Designing a minibinder against the Fusarium fucose-specific lectin

This site on the Fusarium fucose-specific lectin mixes aromatic and aliphatic side chains with charged ones of both signs, spread over strands and loops. A binder has to cover nonpolar surface without stranding the polar groups beside it, which are costly to remove from water. Every structure and every effect on binding described here is computed, not measured.

Target sequence: MASAEAFKELPRDIAAVDIKGMTYVFFVNSNHQLCYLKSPGLGTDDYEPILVKLTDGDLKVKCGSRQIAAAAWQGGNGTEIRIYCIAPEKGECENKGYIQEVSFGSSTGWEHGLLGYKEEGRPYVDKDASLTACVHAWPDKTDIKVFASGKGENGRPKITMHQYSYGHKKWLPKVISNKVSDW

Starting binder, 92 residues: MPLSPADLDEIERDFRRRVGAGAGPGGIAQLGRQAFAVAREITRAEPGLSAEEIRDRVRARMLAEAPANLTPEQREDLADMFEVFDEELAAS

Predicted starting complex, target first:
Amino acid sequence: MASAEAFKELPRDIAAVDIKGMTYVFFVNSNHQLCYLKSPGLGTDDYEPILVKLTDGDLKVKCGSRQIAAAAWQGGNGTEIRIYCIAPEKGECENKGYIQEVSFGSSTGWEHGLLGYKEEGRPYVDKDASLTACVHAWPDKTDIKVFASGKGENGRPKITMHQYSYGHKKWLPKVISNKVSDW
Amino acid sequence: MPLSPADLDEIERDFRRRVGAGAGPGGIAQLGRQAFAVAREITRAEPGLSAEEIRDRVRARMLAEAPANLTPEQREDLADMFEVFDEELAAS
């Protein structure tokens, strides 16, 4: 019989950051695991595939989800990276999905981030929602924006921004457009 | 209910999740690290304290050890740190 690995799908989405001479390319593999390729510096072809392993528990990704976004910056304690992907409710692979945050810090390694971590206010998303992220950073203060496409109350496409700001110390959602399909 | 050292580790992770994205070498993140270090000292000396008892002792110790001439920004950071610290202890 043919090996299941011989027919693995390519990741449909990838997200990349380049920070302090290191390029990272993030994706979710066919086994629902968060992975990245990492290369030291410009001009190298050698990217080493690495599974993300968290220091504060297991990382669960929703079955079939390939959605991914990332942001990175230099913080006061070194390189900071944030990855956004889809977690299944209650850790059950087939359950409805919400945006989760995976956090890297030079002194802490990989941990769960705040977005989606607590049950209250979980940012549920449609299965096919696209994600992207950007960051505006000061040395000690960071604003992060995570954008998700989705369907609104009447099925019309929308884009929601989830924003973390240092001043609020929490994530707040805002629909920033519900006219994206009027074209 | 008494907090264990493992409980304090988890509470500090929750604290860091809330303040870490905007954190640098100063401000709320640094003050939080100090608060949890004090909390650990207190629980080693007096095992079996509740979250509320730890909260009160940490606050008292840090205020007693604070420089007398804090700037308004430093006072605001300390107050903001205690707000998050107290909330995360209470949620435990």
């Amino acid at each position: 019989m043919a090996s299941a690995e011989a027919f693995k799908e390519l990741p449909r989405d990838i997200a990349a950051v380049d920070i302090k001479g290191m390029t990272y390319v993030f994706f979710v593999n066919s086994n629902h695991q968060l992975c990245y390729l990492k290369s030291p510096g410009l001009g190298t072809d050698d990217y080493e595939p690495i599974l993300v392993k968290l220091t504060d528990g297991d990382l669960k990704v929703k079955c079939g989800s390939r959605q991914i976004a990332a942001a990175a910056w230099q913080g006061g304690n070194g390189t900071e990276i944030r990855i956004y992907c889809i977690a299944p409710e209650k850790g059950e692979c087939e359950n409805k999905g919400y945006i989760q945050e995976v956090s890297f810090g030079s002194s802490t390694g990989w941990e769960h981030g705040l977005l989606g971590y607590k049950e209250e206010g979980r940012p549920y998303v449609d299965k096919d929602a696209s994600l992207t992220a950007c960051v505006h950073a000061w040395p000690d203060k960071t604003d992060i924006k995570v954008f998700a496409s989705g369907k609104g109350e009447n099925g019309r496409p929308k884009i929601t921004m989830h924003q973390y700001s240092y001043g609020h110390k929490k994530w707040l959602p805002k629909v920033i457009s519900n006219k994206v399909s009027d074209w | 209910m008494p907090l264990s050292p493992a409980d304090l580790d988890e509470i500090e992770r929750d604290f860091r999740r809330r303040v870490g994205a905007g954190a640098g070498p100063g401000g709320i993140a640094q003050l939080g690290r100090q608060a949890f270090a004090v909390a650990r000292e207190i629980t080693r000396a007096e095992p079996g304290l509740s979250a509320e008892e730890i909260r009160d002792r940490v606050r008292a110790r840090m205020l007693a050890e604070a420089p007398a001439n804090l700037t308004p920004e430093q006072r605001e950071d300390l107050a903001d740190m205690f707000e998050v610290f107290d909330e995360e202890l209470a949620a435990s």

In the starting design, the binder's helix 1 forms salt bridges from R16 to target E111 and from R17 to target D56. The following loop and helix 2 add further contact, while helix 4 pairs D80 with target K169 and E88 with target K118. Each variant is built on the current lead, initially this design, and its swaps are carried forward only if it does better.

The first swap is E88K, at the helix 4 glutamate paired with target K118. Once it is made, the predicted interaction is undermined, and the binder has no reliable placement. The likely cause is that an attractive pair becomes two neighboring positive charges.

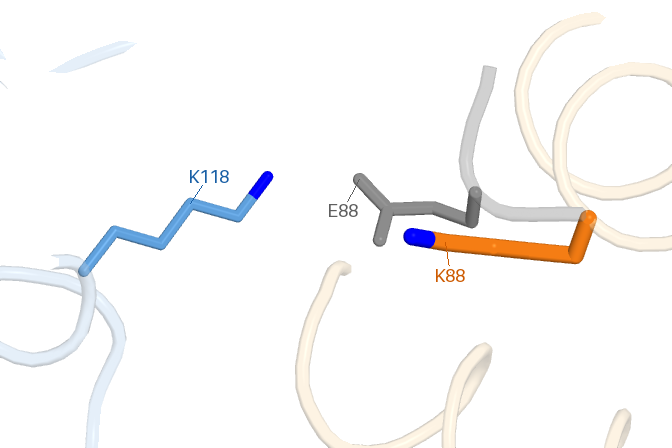
Binder swap E88K beside target K118, with the old side chain gray, the new one orange and the target in blue. Only one of the repeated predictions is pictured each time, with dashes for its possible hydrogen bonds; the discussion ignores those that don't recur across predictions.

G24A and E88D alter a loop glycine that grazes target G76 and D140, and the same partner of target K118. When introduced into this binder, they impair modelled binding and leave its position uncertain. Aspartate may be too short to reach the lysine, or alanine may restrict the loop; the variant does not separate the two.

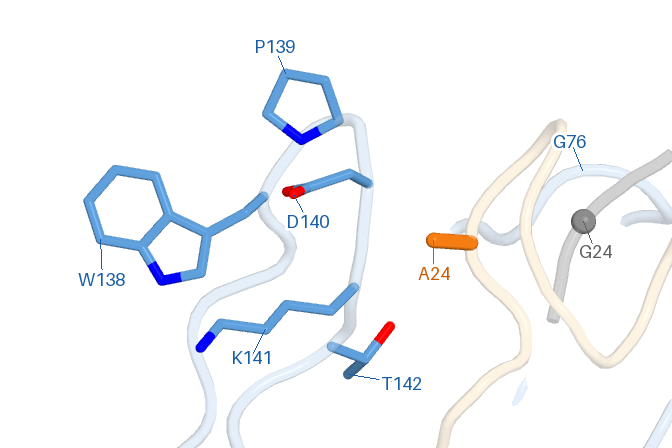
G24A with target G76 and the stretch from W138 to T142.

The next variant combines D14E, R16K and G22E. In helix 1, D14 lightly touches target Y117 and R16 meets target T108 and E111, while loop residue G22 shares a backbone hydrogen bond with target K141. The prediction is that these swaps leave the binder holding less tightly. No dependable arrangement emerges, though losing glycine's backbone freedom is one possible reason.

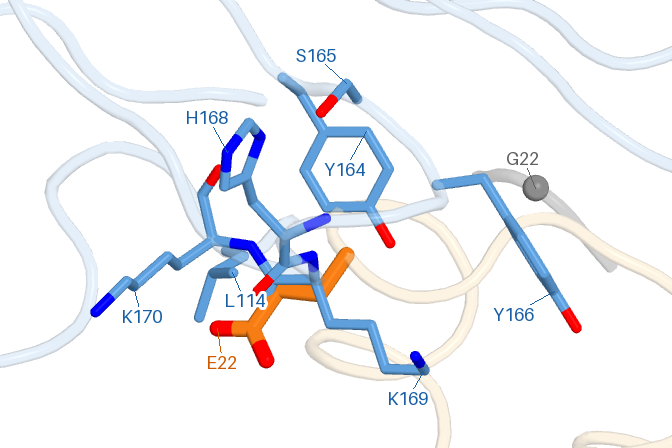
G22E, laid onto the earlier design's pose, near target Y164, Y166, K169 and K170.

I28E replaces a helix 2 isoleucine resting against target Y166 and K169. Its computed effect, judged against the current lead, is about neutral, and it is not kept. The glutamate forms a salt bridge with target K169, which plausibly offsets the lost nonpolar contact.

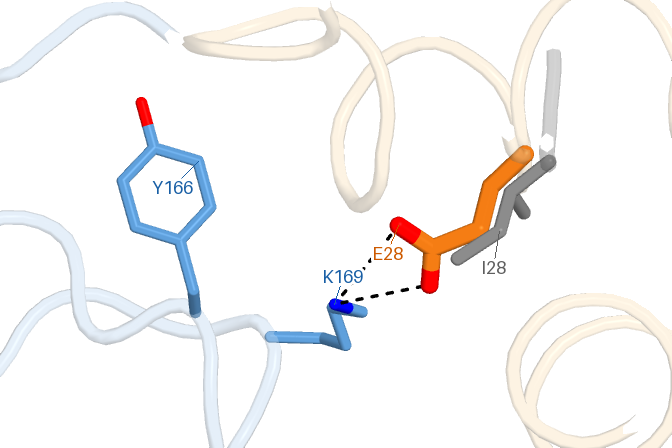
I28E with target Y166 and K169.

R18L, A21T and G22S come together. R18 in helix 1 lies against target L114 and hydrogen-bonds through its backbone to target Y164; in the loop, A21 skims target W73, R82 and T142, and G22 bonds to target K141. Once the swaps are made, the modelled interaction is weakened, with no trustworthy geometry to explain why. Both variants that replace G22 fare worse, but neither isolates it.

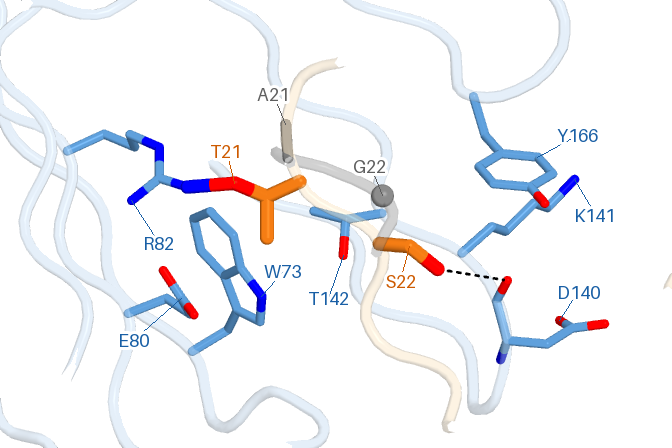
A21T and G22S near target W73, R82, K141 and T142.

A21Y changes only the loop alanine, with its faint contact to target W73, R82 and T142. When introduced into this binder, it improves predicted binding, and the variant becomes the current lead. The ring settles among target W73, R82, E101, L114, I144, Y164 and W171. The side chain hydrogen-bonds to target E101 and W171, and the backbone to target W73 and T142. Tyrosine appears to fill a pocket that alanine leaves empty, burying its ring while its hydroxyl satisfies the polar groups there.

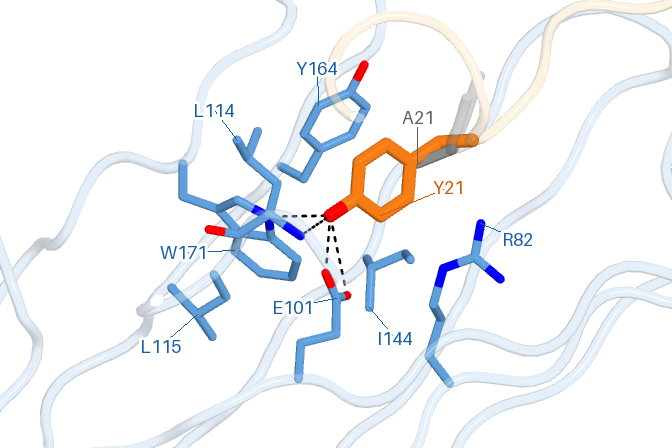
A21Y among target R82, E101, L114, I144, Y164 and W171.

P25R replaces a helix 2 proline that sits against target G76. It is expected to leave the binder holding about as tightly, so proline stays. The arginine makes a salt bridge with target E80, but such a pair may gain little over leaving both charges in water.

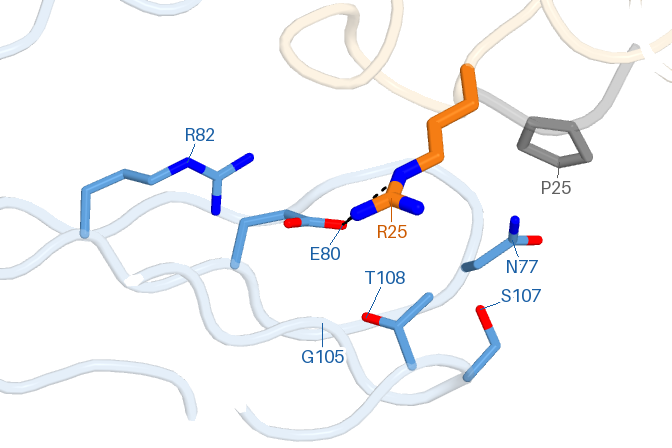
P25R near target N77, E80 and R82, with the old binder laid onto the new pose.

A23N alters a loop alanine at the fringe of target G76 and D140. Its predicted effect against the current lead is roughly neutral, and it is set aside. N23 hydrogen-bonds to target G76, K141 and T142 and lies along D140 and K141, while binder Y21 loses contact with target L114. The new hydrogen bonds may merely replace those made with water.

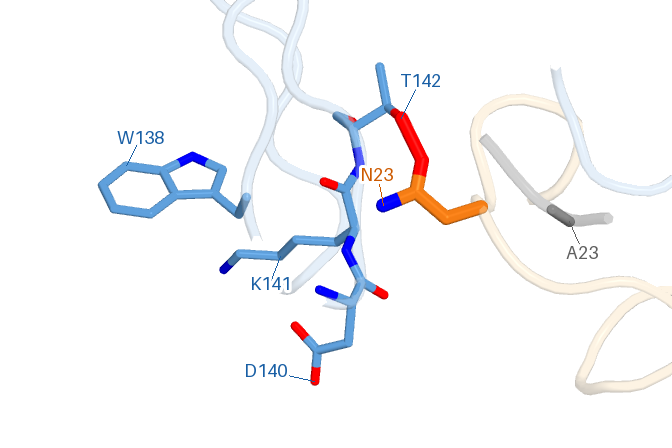
A23N with target W138, D140, K141 and T142, the old binder laid onto the new pose.

A23N is then paired with R17M. In helix 1, R17 forms a salt bridge with target D56, bonds to the backbone of target H112 and leans on target L114 and Y117. Once both swaps are made, the computed interaction is strengthened, and both enter the current lead. M17 covers target G113, L114 and Y117, and the backbone of N23 now bonds to target N77. Since A23N alone changes little, methionine probably supplies the gain, by itself or together with the asparagine. An uncharged, flexible chain seems to suit this largely nonpolar patch, even at the price of a salt bridge.

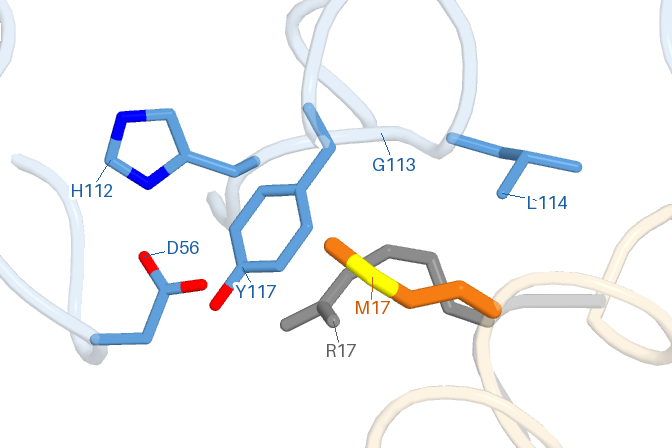
R17M with target D56, H112, G113, L114 and Y117.

E87R reverses the charge of a helix 4 glutamate that pairs with target K170 in the current lead. When introduced, it severely impairs predicted binding, and the binder can no longer be placed with confidence. Repulsion from the target's adjacent lysines, K169 and K170, is a reasonable explanation.

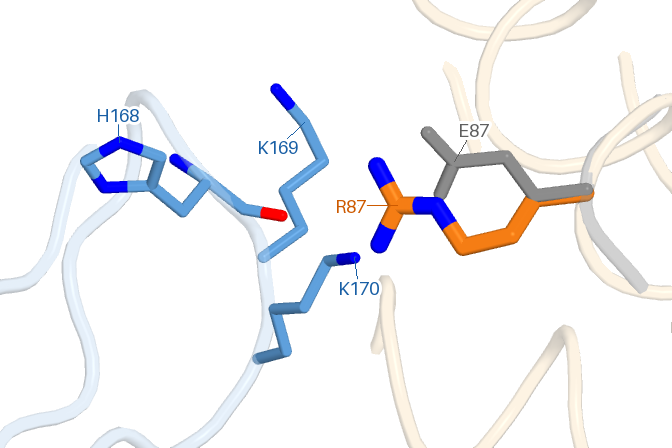
E87R, laid onto the earlier design's pose, beside target H168, K169 and K170.

D14V replaces a helix 1 aspartate that by now forms a salt bridge with target K118. The swap is predicted to leave the binder holding more tightly, and it is kept. V14 nestles against target Y117 and K118, binder E10 gains contact and a hydrogen bond with target Y117, and binder E88 pairs with target K118 again. Valine likely extends the nonpolar face beside M17 while freeing the lysine for helix 4.

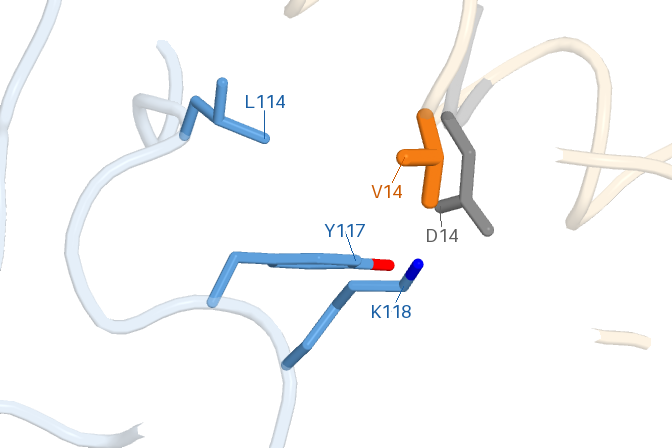
D14V with target L114, Y117 and K118.

The next variant carries P25L, E73R and D80G. Neither P25 in helix 2 nor E73 in helix 4 has a lasting target contact at this stage, whereas D80 pairs with target K169. The modelled effect is an improvement, and all three join the current lead. L25 rests on target Y166 and K169, R73 just reaches target Y166, and G80 makes no persistent contact. In the loop, the G24 backbone gains a hydrogen bond to target Y166, and N23 meets target K141. Leucine's packing is the most visible explanation, but no swap is tested alone.

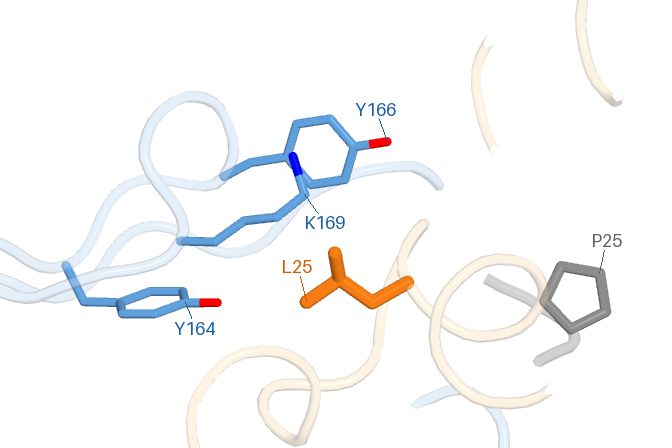
P25L near target Y164, Y166 and K169, with the old binder laid onto the new pose.

Y21M and A91L change the tyrosine in the target's pocket and a helix 4 alanine in glancing contact with target K118. Once they are made, the predicted interaction is undermined. M21 reaches only target W73, I144 and Y164, the hydrogen bonds to target E101 and W171 disappear, and binder G20 loses its backbone bond to target R82. L91 remains marginal, so the loss probably arises in the pocket, where methionine offers neither ring nor hydroxyl.

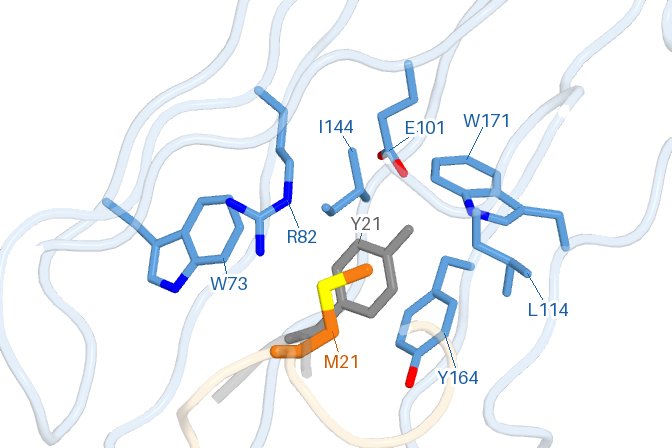
Y21M among target W73, R82, E101, I144, Y164 and W171.

R13E, V19S and N23L are tried together. In helix 1, R13 forms a salt bridge with target D56 and a hydrogen bond with target Y117, and V19 brushes target Y164; in the loop, N23 bonds to the backbones of target G76 and W138. When introduced, the swaps impair computed binding. E13 sits close to the like charge of target D56, binder E10 loses target Y117, and S19 has no stable partner. L23 touches target G75 and P139 through K141 without the asparagine's hydrogen bonds. Repulsion and lost polar contacts may both contribute.

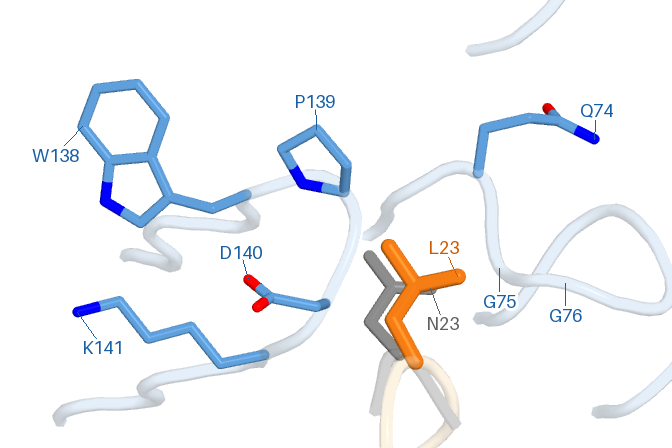
N23L with target G75, G76, W138, P139 and K141.

Y21D and N23I replace the pocket tyrosine and the asparagine bonded to target G76 and W138. They are expected to leave the binder holding less tightly. The loop rearranges: D21 bonds to target N77, I23 moves against target W73, T142 and Y164, and binder G20 and G24 lose their backbone bonds to the target. A short acid likely fits poorly in a pocket containing target E101, and isoleucine seems only a partial substitute for the ring.

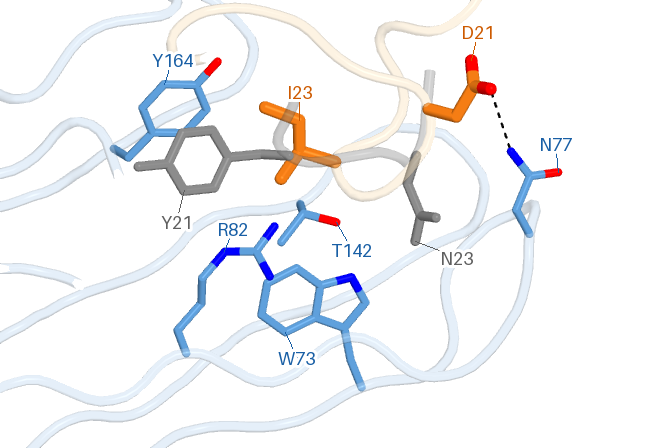
Y21D and N23I near target W73, N77, R82, T142 and Y164, with the old binder laid onto the new pose.

Another variant combines R13E, R16I and L25Q. R13 engages target D56 and Y117, R16 now only skirts target E111, and L25 lies on target Y166 and K169. The effect on predicted binding is a large reduction, with no credible placement to inspect. An acid facing target D56 and a polar amide in place of leucine are both plausible causes, and a part for R16I cannot be excluded.

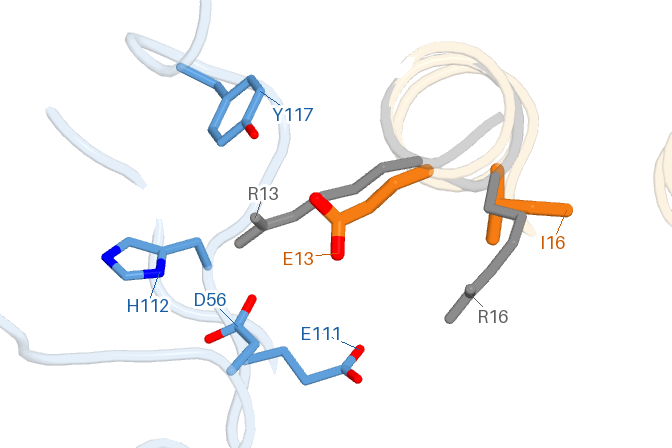
R13E and R16I, laid onto the earlier design's pose, with target D56, E111, H112 and Y117.

M17R, Y21S and N23D change the methionine lying across target H112 through L114 and Y117, the pocket tyrosine, and the asparagine bonded to the target's backbone. Once they are made, the modelled interaction is greatly weakened, and the binding geometry is unresolved. Serine is presumably too small for the pocket, and arginine undoes an earlier swap, but the loss cannot be divided among the three.

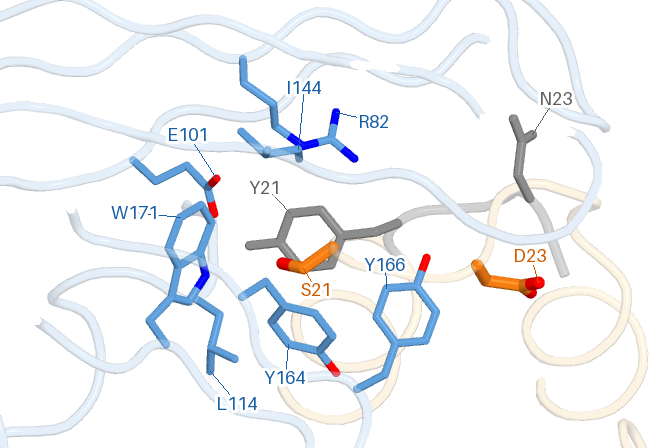
Y21S and N23D with target R82, E101, L114, Y164, Y166 and W171.

E88A removes the helix 4 carboxylate paired with target K118. When introduced into this binder, it sharply impairs predicted binding and leaves no reliable arrangement. Alanine adds no opposing charge, so the glutamate itself appears to matter, most likely through its salt bridge.

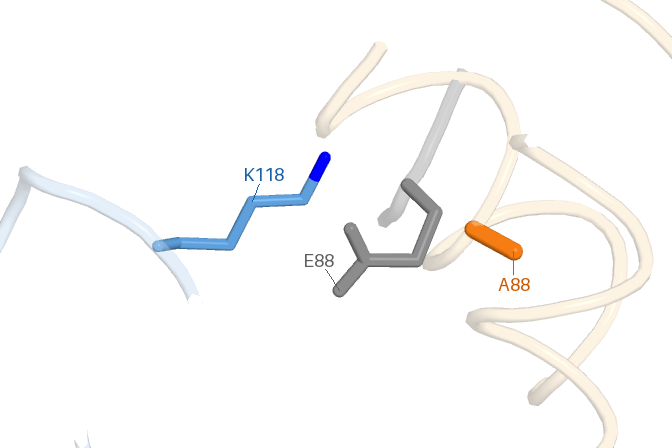
E88A beside target K118.

The best design overall carries D14V, R17M, A21Y, A23N, P25L, E73R and D80G. It is predicted to bind far better than the start, with a confidently modelled interface.

Final binder: MPLSPADLDEIERVFRMRVGYGNGLGGIAQLGRQAFAVAREITRAEPGLSAEEIRDRVRARMLAEAPANLTPRQREDLAGMFEVFDEELAAS

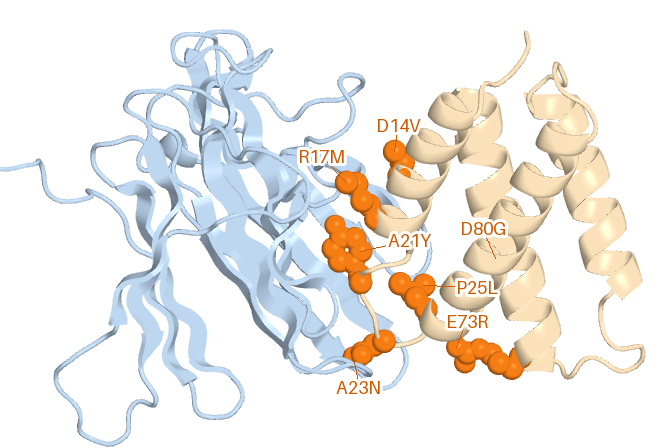
The whole final complex, with the target pale blue, the binder pale orange and the side chains that differ from the start as orange spheres.

The predictions favor a tyrosine at binder position 21, filling the pocket around target W73, I144 and Y164 and hydrogen-bonding to target E101 and W171. Along helix 1 they favor nonpolar side chains, valine at 14 and methionine at 17, over the patch formed by target L114 and Y117. On helix 4 they favor a glutamate at 88, facing target K118.

Other preferences rest on combined swaps and are less certain: arginine at binder position 13 opposite target D56, leucine at 25 against target Y166 and K169, and glycines at 22 and 24. Asparagine at 23 supplies hydrogen bonds to the target's backbone, although it brings no predicted gain alone. Binder R18 bonds to the backbone of target H168 and K169 and is never swapped by itself. Position 28 accepts either isoleucine or glutamate in the starting design.

The predictions argue against positive charge at binder positions 87 and 88, near the target's lysines, and against removing the acid at 88. Variants with an acid at 13, or with methionine, aspartate or serine replacing Y21, also fare worse. An added salt bridge or hydrogen bond does not reliably help. The modelled gains come with better nonpolar packing, in designs that keep the right charges facing target D56, K118 and K170.